An antibody Fv against the edge strand of TusB: design review

The target was TusB from Enterobacterales, a small protein that works in the sulfur relay behind a tRNA modification. The binder was an antibody Fv, a paired heavy and light variable domain. Here H: and L: mark binder residues, numbered straight along each chain, and residues without a prefix belong to the target. Structures and binding outcomes alike were computed from predicted interfaces; nothing was measured.

Target sequence: MLHTLRHSPFQCDFSALLRMLGPDDDLLMLEDGVIAALSATESLRALQASGAALFALGDDLVARGLSRYIPVEIRLVDYNGFVALAVKNPQQMVW

Starting design: VH: QVHLVQSGAEVKEPGSSVTVSCKASGGISSHDVISWVRQAPGQGLEWMGGIIPVYGTATSAQRFQGRVTFTADESTTTVYMDLSSLRSDDTAVYYCARAQLVPYDDGYKFPNRPLISWGQGTLVTVSS VL: EIVMTQSPATLSLSSGERATLSCRASRSVDDDLAWYQQKPGQAPRLLIYDASTLITGFSARFAGSGSGTEFTLTISSLQSEDSAIYYCQQYDDGSPTTFGQGTKVEIK

Predicted structure:
Amino acid sequence: MLHTLRHSPFQCDFSALLRMLGPDDDLLMLEDGVIAALSATESLRALQASGAALFALGDDLVARGLSRYIPVEIRLVDYNGFVALAVKNPQQMVW
Amino acid sequence: QVHLVQSGAEVKEPGSSVTVSCKASGGISSHDVISWVRQAPGQGLEWMGGIIPVYGTATSAQRFQGRVTFTADESTTTVYMDLSSLRSDDTAVYYCARAQLVPYDDGYKFPNRPLISWGQGTLVTVSS
Amino acid sequence: EIVMTQSPATLSLSSGERATLSCRASRSVDDDLAWYQQKPGQAPRLLIYDASTLITGFSARFAGSGSGTEFTLTISSLQSEDSAIYYCQQYDDGSPTTFGQGTKVEIK
Repeated sequence: MLHTLRHSPFQCDFSALLRMLGPDDDLLMLEDGVIAALSATESLRALQASGAALFALGDDLVARGLSRYIPVEIRLVDYNGFVALAVKNPQQMVW
Repeated sequence: QVHLVQSGAEVKEPGSSVTVSCKASGGISSHDVISWVRQAPGQGLEWMGGIIPVYGTATSAQRFQGRVTFTADESTTTVYMDLSSLRSDDTAVYYCARAQLVPYDDGYKFPNRPLISWGQGTLVTVSS
Repeated sequence: EIVMTQSPATLSLSSGERATLSCRASRSVDDDLAWYQQKPGQAPRLLIYDASTLITGFSARFAGSGSGTEFTLTISSLQSEDSAIYYCQQYDDGSPTTFGQGTKVEIK
């Protein structure tokens, strides 16, 4: 399943997202959701513990000045990469 | 997570050429950089060069210039390494590995980056 | 070309001992240094990047340190699964990336 996180982990039901994430899922962080990918944060550690594949939209990191604070384990994608994730996953959930 | 799947082992004659493929099963974005690294039996790692698939930006290490070419096919999400004029000391395992452009990188300049995920390797044997 | 020199070539230790691996650059590479672990028959795995940042999934027993020309990989309590060859790589801008020749770590 593709999960899209568009809100900061402080402004959504992040615990519900964490309960639904598993190793076969893809998580794309975009808009304010890219805040969940910041190095040395509790939100990042929780996402990594889920075993899901973690992606962030590069343009949204640039827009927020966060590009230098994202660990290499987070795969950066453009909008074509977002489309590829959507094609790969027949089901999606938005957060 | 490993998303790179390489073509199978090859046995080649001296003076011939080889093409090794590397498929990125998760797709290719403008942030993807593919490097190629080889390892001769019992030896260390040797960087050969690479390509930024979306930009078409390629480079090769000086010792391989004129012999190695890197290409990409975005429609099949596959990159290729072509090595020509093979000789016995080209016998090695050839790896593709993914690095990442950071958003402030110029995609028309090949970057030096850590190699985050690696293909399984392709053994190329050049018979004597 | 930036030459990366690793020492020792082989490190044989008992289980539970502290392993210290050295990597030296022929000129400053700032913090643009990675460590890789390679087990027999496997591709290398990225272990540490930017000199000291540990990749998720590796034990906290692994630690990287150093900057400039002198770098160290430390395994605080060596375990049997740590038997591997460890490579350093510099990726400083302005020169092609290069690897050290490797340090083999083995359990006595």

The starting design was modelled against a strand of the target, R75 to V77, and the loops on either side of it. In CDR-H1, H:S29 hydrogen-bonded through its side chain to the backbone of L76 and packed on V77, H:S30 hydrogen-bonded to D78, H:H31 packed on L76 and V77, and H:D32 formed a salt bridge with R75. In CDR-H3, H:Q100 reached the backbone of I74 and L76, H:P103 packed on V62, S67 and L76, and H:Y104 met R68. H:R98 lay close to R75, two positive charges side by side. The light chain added L:Y49 at V72, and L:I55 and L:T56 around E73.

Trial 1 was the replacement L:I55S in CDR-L2, where the isoleucine packed on E73. Predicted status of L:I55S: affinity diminished versus the working design, which stayed as it was. The serine made only slight contact with E73. Nearby, L:T56 lost its side-chain hydrogen bond to E73, and H:S30 lost its backbone bond to D78. The smaller side chain probably covered less of the target's surface.

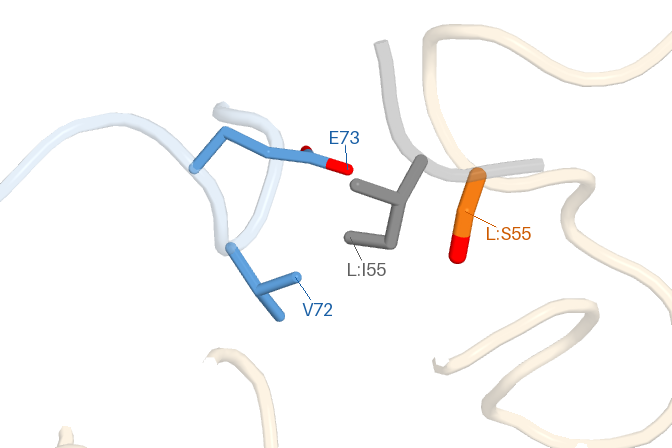
Close-up of L:I55S beside the target's V72 and E73, with the old side chain gray, the new one orange and the target's residues blue. In every panel, a dashed line is a polar contact in that particular model; the discussion ignores those that don't recur across predictions.

Trial 2 joined H:S29R + H:S30P + H:L101E. The two serines held the backbone of L76 and the side chain of D78, while H:L101, in CDR-H3, made only light contact with L76. The predicted consequence of the trio was severely weakened binding, and the working design was kept. The model no longer placed the binder with confidence, so there were no new contacts to read. Swapping two small polar residues for a bulky charged one and a rigid one may have disturbed CDR-H1, but the three effects cannot be separated.

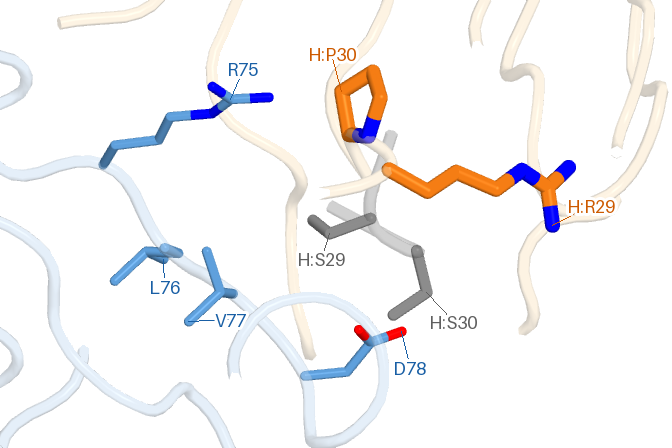
Close-up of H:S29R and H:S30P, laid onto the pose of the working design, near the target's R75, L76, V77 and D78.

Trial 3 was H:P103D in CDR-H3, where the proline packed on V62, S67 and L76. If one had to sum up the prediction for H:P103D in a word, it would be better, and the aspartate was carried forward. It hydrogen-bonded to S67 in place of the proline's packing, while H:R98 stopped packing on R75. A polar partner for the serine may have been worth more than the lost packing.

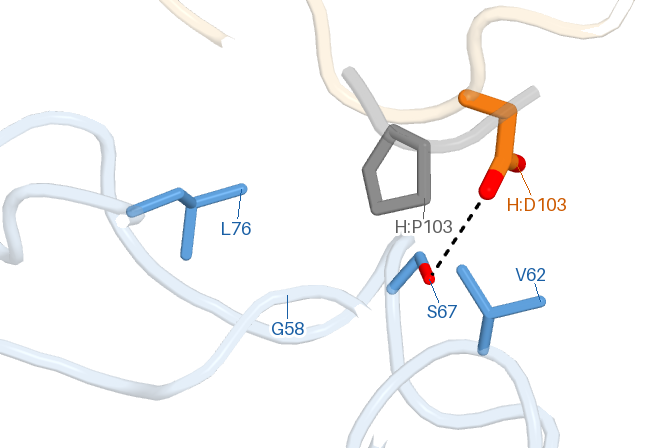
Close-up of H:P103D near the target's G58, V62, S67 and L76.

Trial 4 was H:V102L, next door in the same loop, where the valine packed on S67 and L76. For this variant, binding to the target probably deteriorates, so the valine stayed. The leucine only grazed L76, although H:R98 now packed on R75 and H:D103 on V62. The longer side chain seems to have fitted this version of the loop less well.

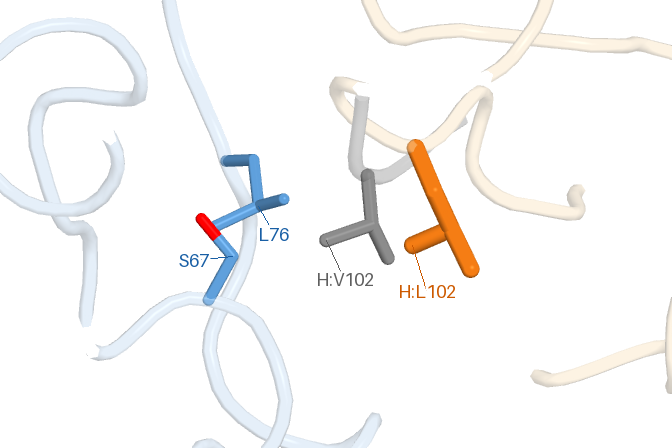
Close-up of H:V102L near the target's S67 and L76.

Trial 5 joined H:G27Q + H:S29G + H:R98V. H:G27 gave a backbone hydrogen bond to R75, H:S29 a side-chain bond to the backbone of L76, and H:R98 sat near the like-charged R75. Consider the three together, which in prediction tend to leave binding alone; none was adopted. H:Q27 kept the backbone bond, H:G29 made only faint contact with D78, H:V98 had no steady contact, and H:Q100 lost its bond to the backbone of L76. Relief from the charge clash may have paid for the lost hydrogen bonds, though the trial could not show it.

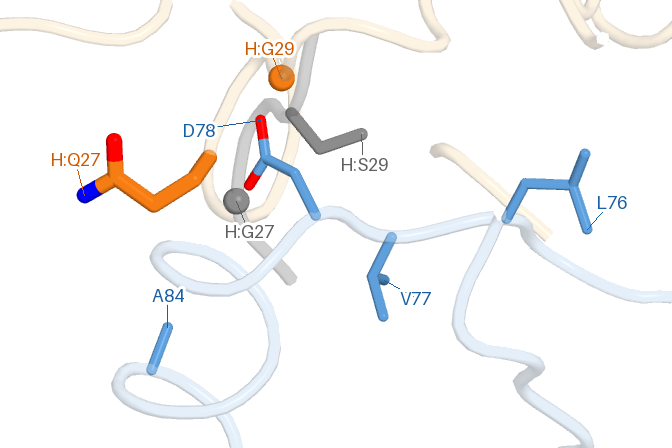
Close-up of H:G27Q and H:S29G near the target's L76, V77, D78 and A84.

Trial 6 was H:H31L in CDR-H1, where the histidine packed on G58, L76 and V77. In this model, H:H31L appears to leave the binder much worse at binding the target, and the histidine was retained. The predicted interface was too uncertain to give contacts for the leucine. One possible reason is the loss of a flat, polar ring at a position surrounded by target residues.

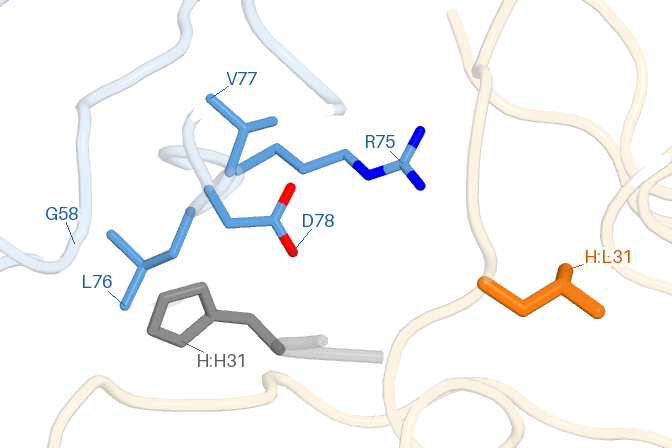
Close-up of H:H31L, laid onto the pose of the working design, near the target's G58, R75, L76, V77 and D78.

Trial 7 was H:S30W, at the serine that met D78 through both its backbone and its side chain. Predicted status of H:S30W: affinity greatly diminished versus the working design, which was left unchanged. The binder could not be placed reliably, so the tryptophan's contacts are unknown. Its bulk, where a small residue had sat against D78, is the likeliest problem.

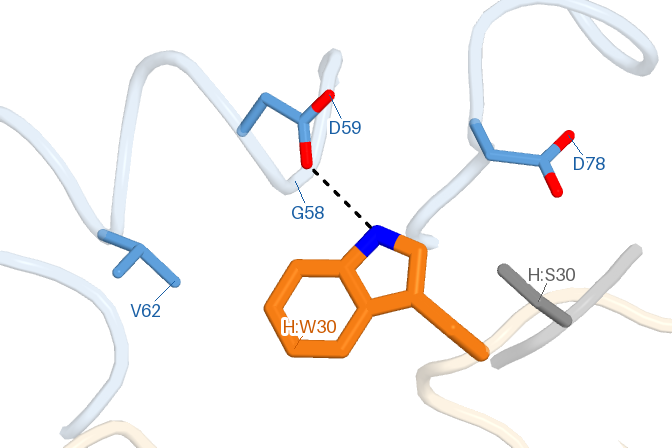
Close-up of H:S30W near the target's G58, D59, V62 and D78.

Trial 8 was H:I28V, also in CDR-H1, where the isoleucine made slight contact with R75. The predicted consequence was preserved binding, and the isoleucine was kept. The valine touched R75 just as lightly, as might be expected when one greasy side chain replaces another of similar shape at the margin of the interface.

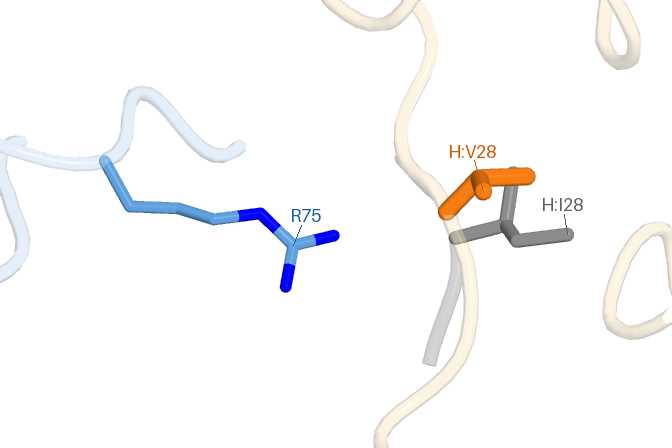
Close-up of H:I28V near the target's R75.

Trial 9 joined H:S30A + L:Y49K + L:T56S. H:S30 bonded to D78, L:Y49 packed on V72 and hydrogen-bonded to its backbone, and L:T56 bonded to Q48 and E73. In a word, the prediction for the set would be worse, and by a wide margin; all three original residues stayed. No trustworthy interface remained to examine. Alanine cannot make serine's side-chain hydrogen bond and lysine lacks tyrosine's ring, but the blame cannot be divided.

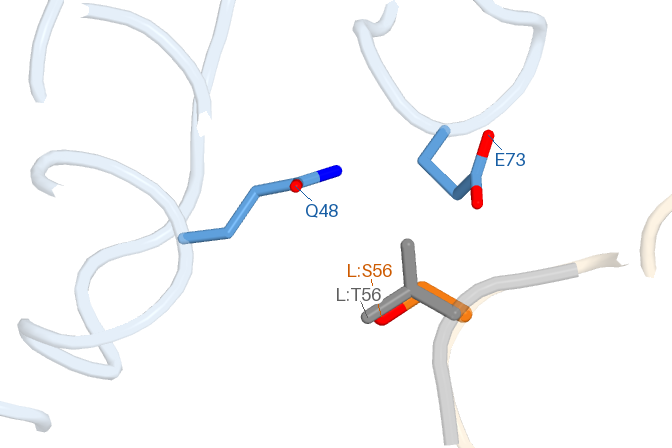
Close-up of L:T56S, laid onto the pose of the working design, near the target's Q48 and E73.

Trial 10 joined H:H31Y + H:V102L + H:P111L. The histidine packed on G58, L76 and V77, the valine on S67 and L76, and H:P111 had no steady contact. For this variant, binding to the target probably improves, and all three replacements entered the working design. H:Y31 kept its predecessor's packing, added D78, and hydrogen-bonded to both the backbone and side chain of D59. H:L102 packed on S67 and R68, H:D103 packed on V62, and H:L111 touched nothing steadily. The tyrosine's ring and hydroxyl offer a plausible reason, but the gain belongs to the set. H:V102L had been predicted to hurt when tried alone, so its value may depend on its neighbors.

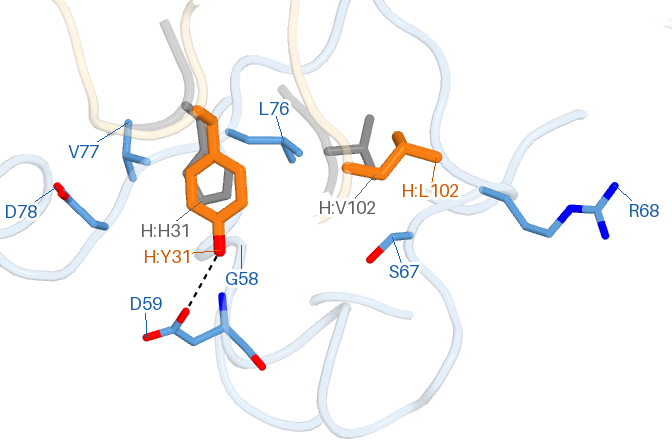
Close-up of H:H31Y and H:V102L near the target's G58, D59, S67, R68, L76, V77 and D78.

Trial 11 was H:Y31S, which put a small polar side chain where the tyrosine packed on four target residues and bonded to D59. Consider H:Y31S, which in prediction tends to worsen binding badly; the tyrosine stayed. The serine did little more than brush L76. It has a hydroxyl but no ring, which suggests that polarity without size was not enough.

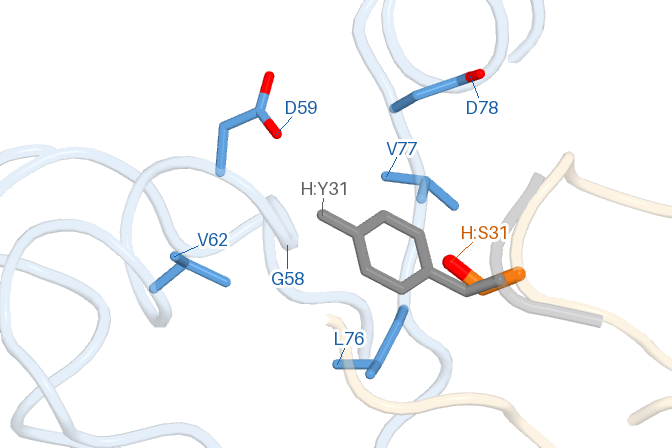
Close-up of H:Y31S near the target's G58, D59, V62, L76, V77 and D78.

Trial 12 was H:V33I, at a CDR-H1 residue with no steady target contact. In this model, H:V33I appears to leave the binder no better or worse at binding the target, and the valine was kept. The isoleucine made no steady contact either. H:S30 gained a backbone bond to D78 while H:Q100 stopped packing on R75, shifts that may simply have balanced.

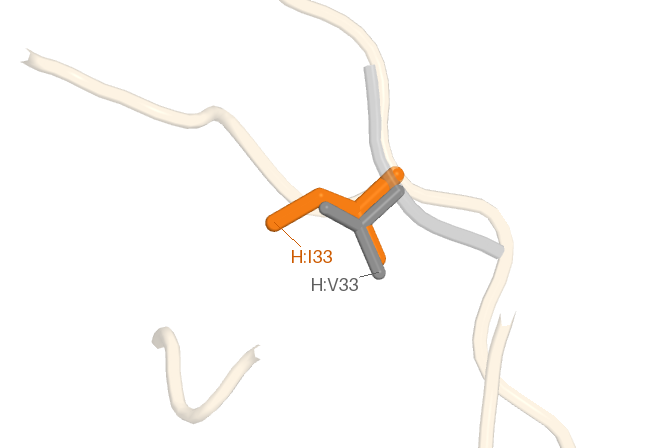
Close-up of H:V33I, with no target residue near enough to be drawn.

Trial 13 was H:S29A, at the serine that hydrogen-bonded to the backbone of L76 and packed on V77. Predicted status of H:S29A: affinity diminished versus the working design, so the serine remained. The alanine lay only lightly against R75, L76 and V77. The missing hydroxyl, and with it the hydrogen bond, is the simplest explanation.

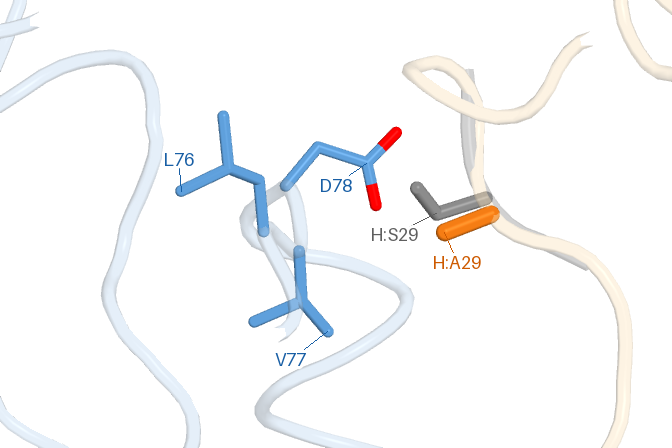
Close-up of H:S29A near the target's L76, V77 and D78.

Trial 14 was H:L102H, where the leucine packed on S67 and R68. The predicted consequence was preserved binding, and the leucine was kept. The histidine still packed on both residues and hydrogen-bonded to both, and H:S30 regained its backbone bond to D78. The contacts alone do not explain why these additions brought no gain; the loss of a greasier side chain may have offset them.

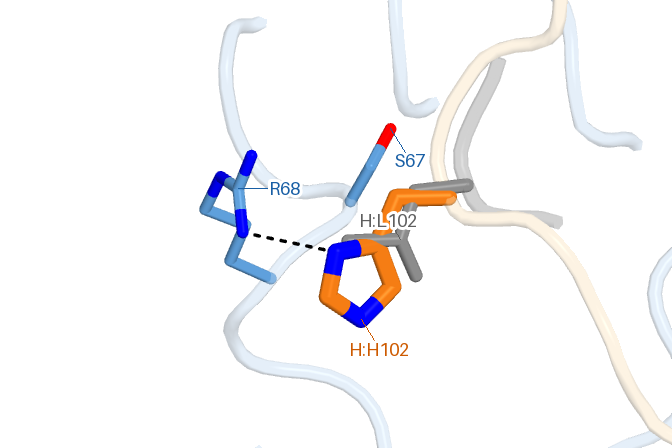
Close-up of H:L102H near the target's S67 and R68.

Trial 15 was H:Y31I, which set a branched, greasy side chain against the tyrosine's packing on G58, L76, V77 and D78 and its bonds to D59. In a word, the prediction for H:Y31I would be worse, and heavily so; the tyrosine stayed. The model gave no dependable placement. Isoleucine has neither a ring nor a group to hydrogen-bond with D59, which may be why.

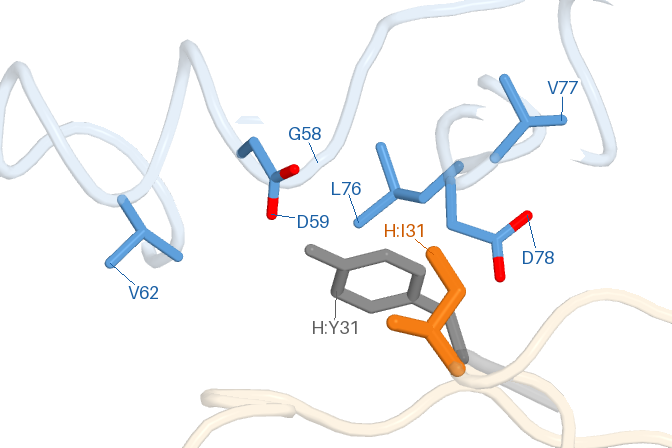
Close-up of H:Y31I near the target's G58, D59, V62, L76, V77 and D78.

Trial 16 was H:Y104P in CDR-H3, where the tyrosine by then made only marginal contact with D59. For this variant, binding to the target probably improves, and the proline was carried forward. It had no steady target contact, while H:S30 regained its backbone bond to D78. That bond had also returned in trials 12 and 14 without a predicted gain, so the contacts do not account for this result. A stiffer loop is possible but unproven.

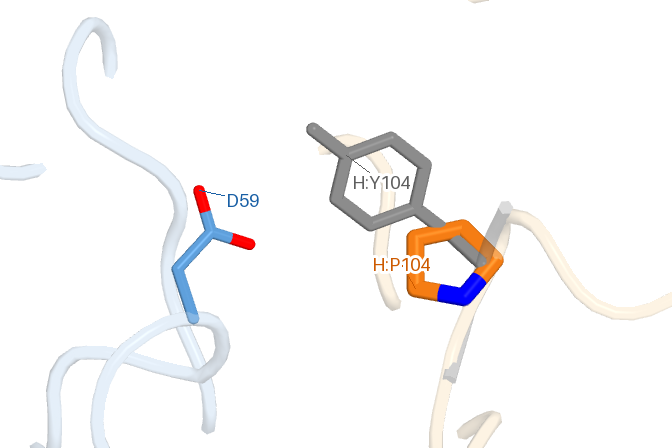
Close-up of H:Y104P near the target's D59.

Trial 17 joined H:I28V + H:S30F + H:Y31R. The isoleucine grazed R75, the serine bonded to D78, and the tyrosine packed widely and bonded to the backbone of G58 and D59 and to the side chain of D59. Consider this trio, which in prediction tends to worsen binding severely; the working design stood. H:V28 still grazed R75, H:F30 packed on D78 without hydrogen bonds, and H:R31 formed a salt bridge with D59 but no longer packed on V77 or D78. That salt bridge apparently did not make up for what the set lost.

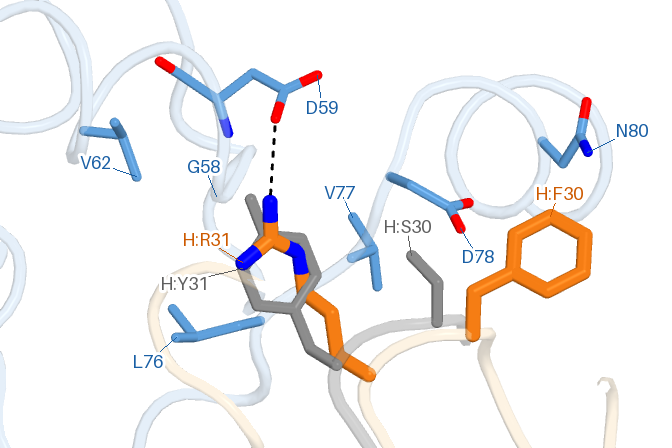
Close-up of H:Y31R and H:S30F near the target's G58, D59, V62, L76, V77, D78 and N80.

Trial 18 joined H:I28D + H:Y31A + H:I116R. The isoleucine at 28 lay lightly on R75, the tyrosine held G58, D59 and the strand, and H:I116 packed on V72. In this model, the set appears to leave the binder far worse at binding the target, and nothing was adopted. No confident interface survived to be read. Alanine removes the tyrosine's ring and hydroxyl, a likely contributor, but the other two replacements may have shared in the damage.

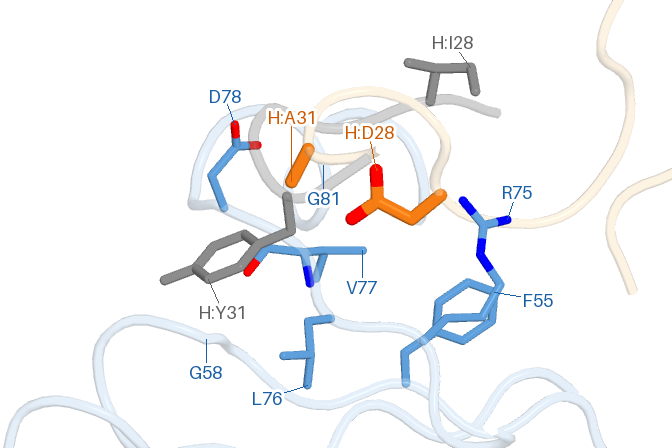
Close-up of H:Y31A and H:I28D, laid onto the pose of the working design, near the target's F55, G58, R75, L76, V77, D78 and G81.

The best design overall was therefore the one reached in trial 16, carrying H:H31Y, H:V102L, H:P103D, H:Y104P and H:P111L. It was predicted to bind far better than the starting design, through a confidently modelled interface.

Best design: VH: QVHLVQSGAEVKEPGSSVTVSCKASGGISSYDVISWVRQAPGQGLEWMGGIIPVYGTATSAQRFQGRVTFTADESTTTVYMDLSSLRSDDTAVYYCARAQLLDPDDGYKFLNRPLISWGQGTLVTVSS VL: EIVMTQSPATLSLSSGERATLSCRASRSVDDDLAWYQQKPGQAPRLLIYDASTLITGFSARFAGSGSGTEFTLTISSLQSEDSAIYYCQQYDDGSPTTFGQGTKVEIK

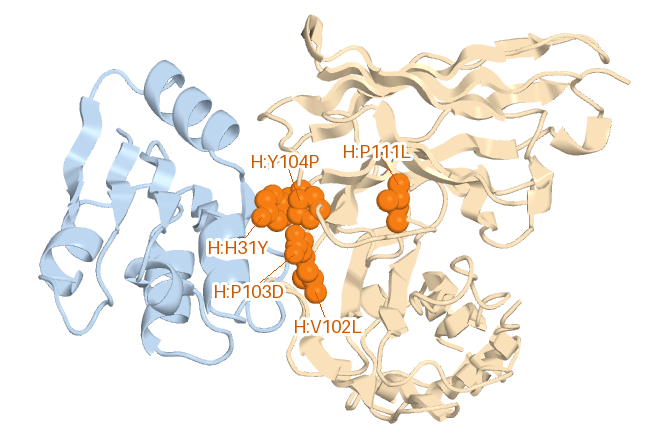
The whole complex, with the target pale blue, the binder pale orange, and the side chains that differ from the starting design shown as orange spheres.

What this target wants, as far as the predictions go, is a CDR-H1 that fits closely along R75 to D78. They favor tyrosine at H:31, where a ring can pack on G58 and the strand while the hydroxyl serves D59. Histidine was workable there, but leucine, serine and isoleucine each failed alone, and arginine and alanine failed in company. They favor serine at H:29 to hold the backbone of L76; alanine was worse, and glycine broke even only alongside two other replacements. At H:30 they favor small, polar serine beside D78. Tryptophan failed there alone, while proline, alanine and phenylalanine appeared only in failed sets.

In CDR-H3, the predictions favor aspartate at H:103, near S67 and V62, and proline at H:104, for reasons the contacts leave open. H:102 is more forgiving, though leucine's value seems to depend on its surroundings. H:I28V and H:V33I changed little, so those positions offer little leverage with such conservative swaps. In the light chain, isoleucine was favored over serine at L:55; L:Y49 and L:T56 look useful at V72 and E73, but were tested only together. H:D32, facing R75, and H:Q100, reaching the strand's backbone, were never replaced, so keeping them is prudent rather than proven. Best avoided are bulk at H:30, loss of the ring at H:31, and added positive charge near R75, the last a caution from charge alone.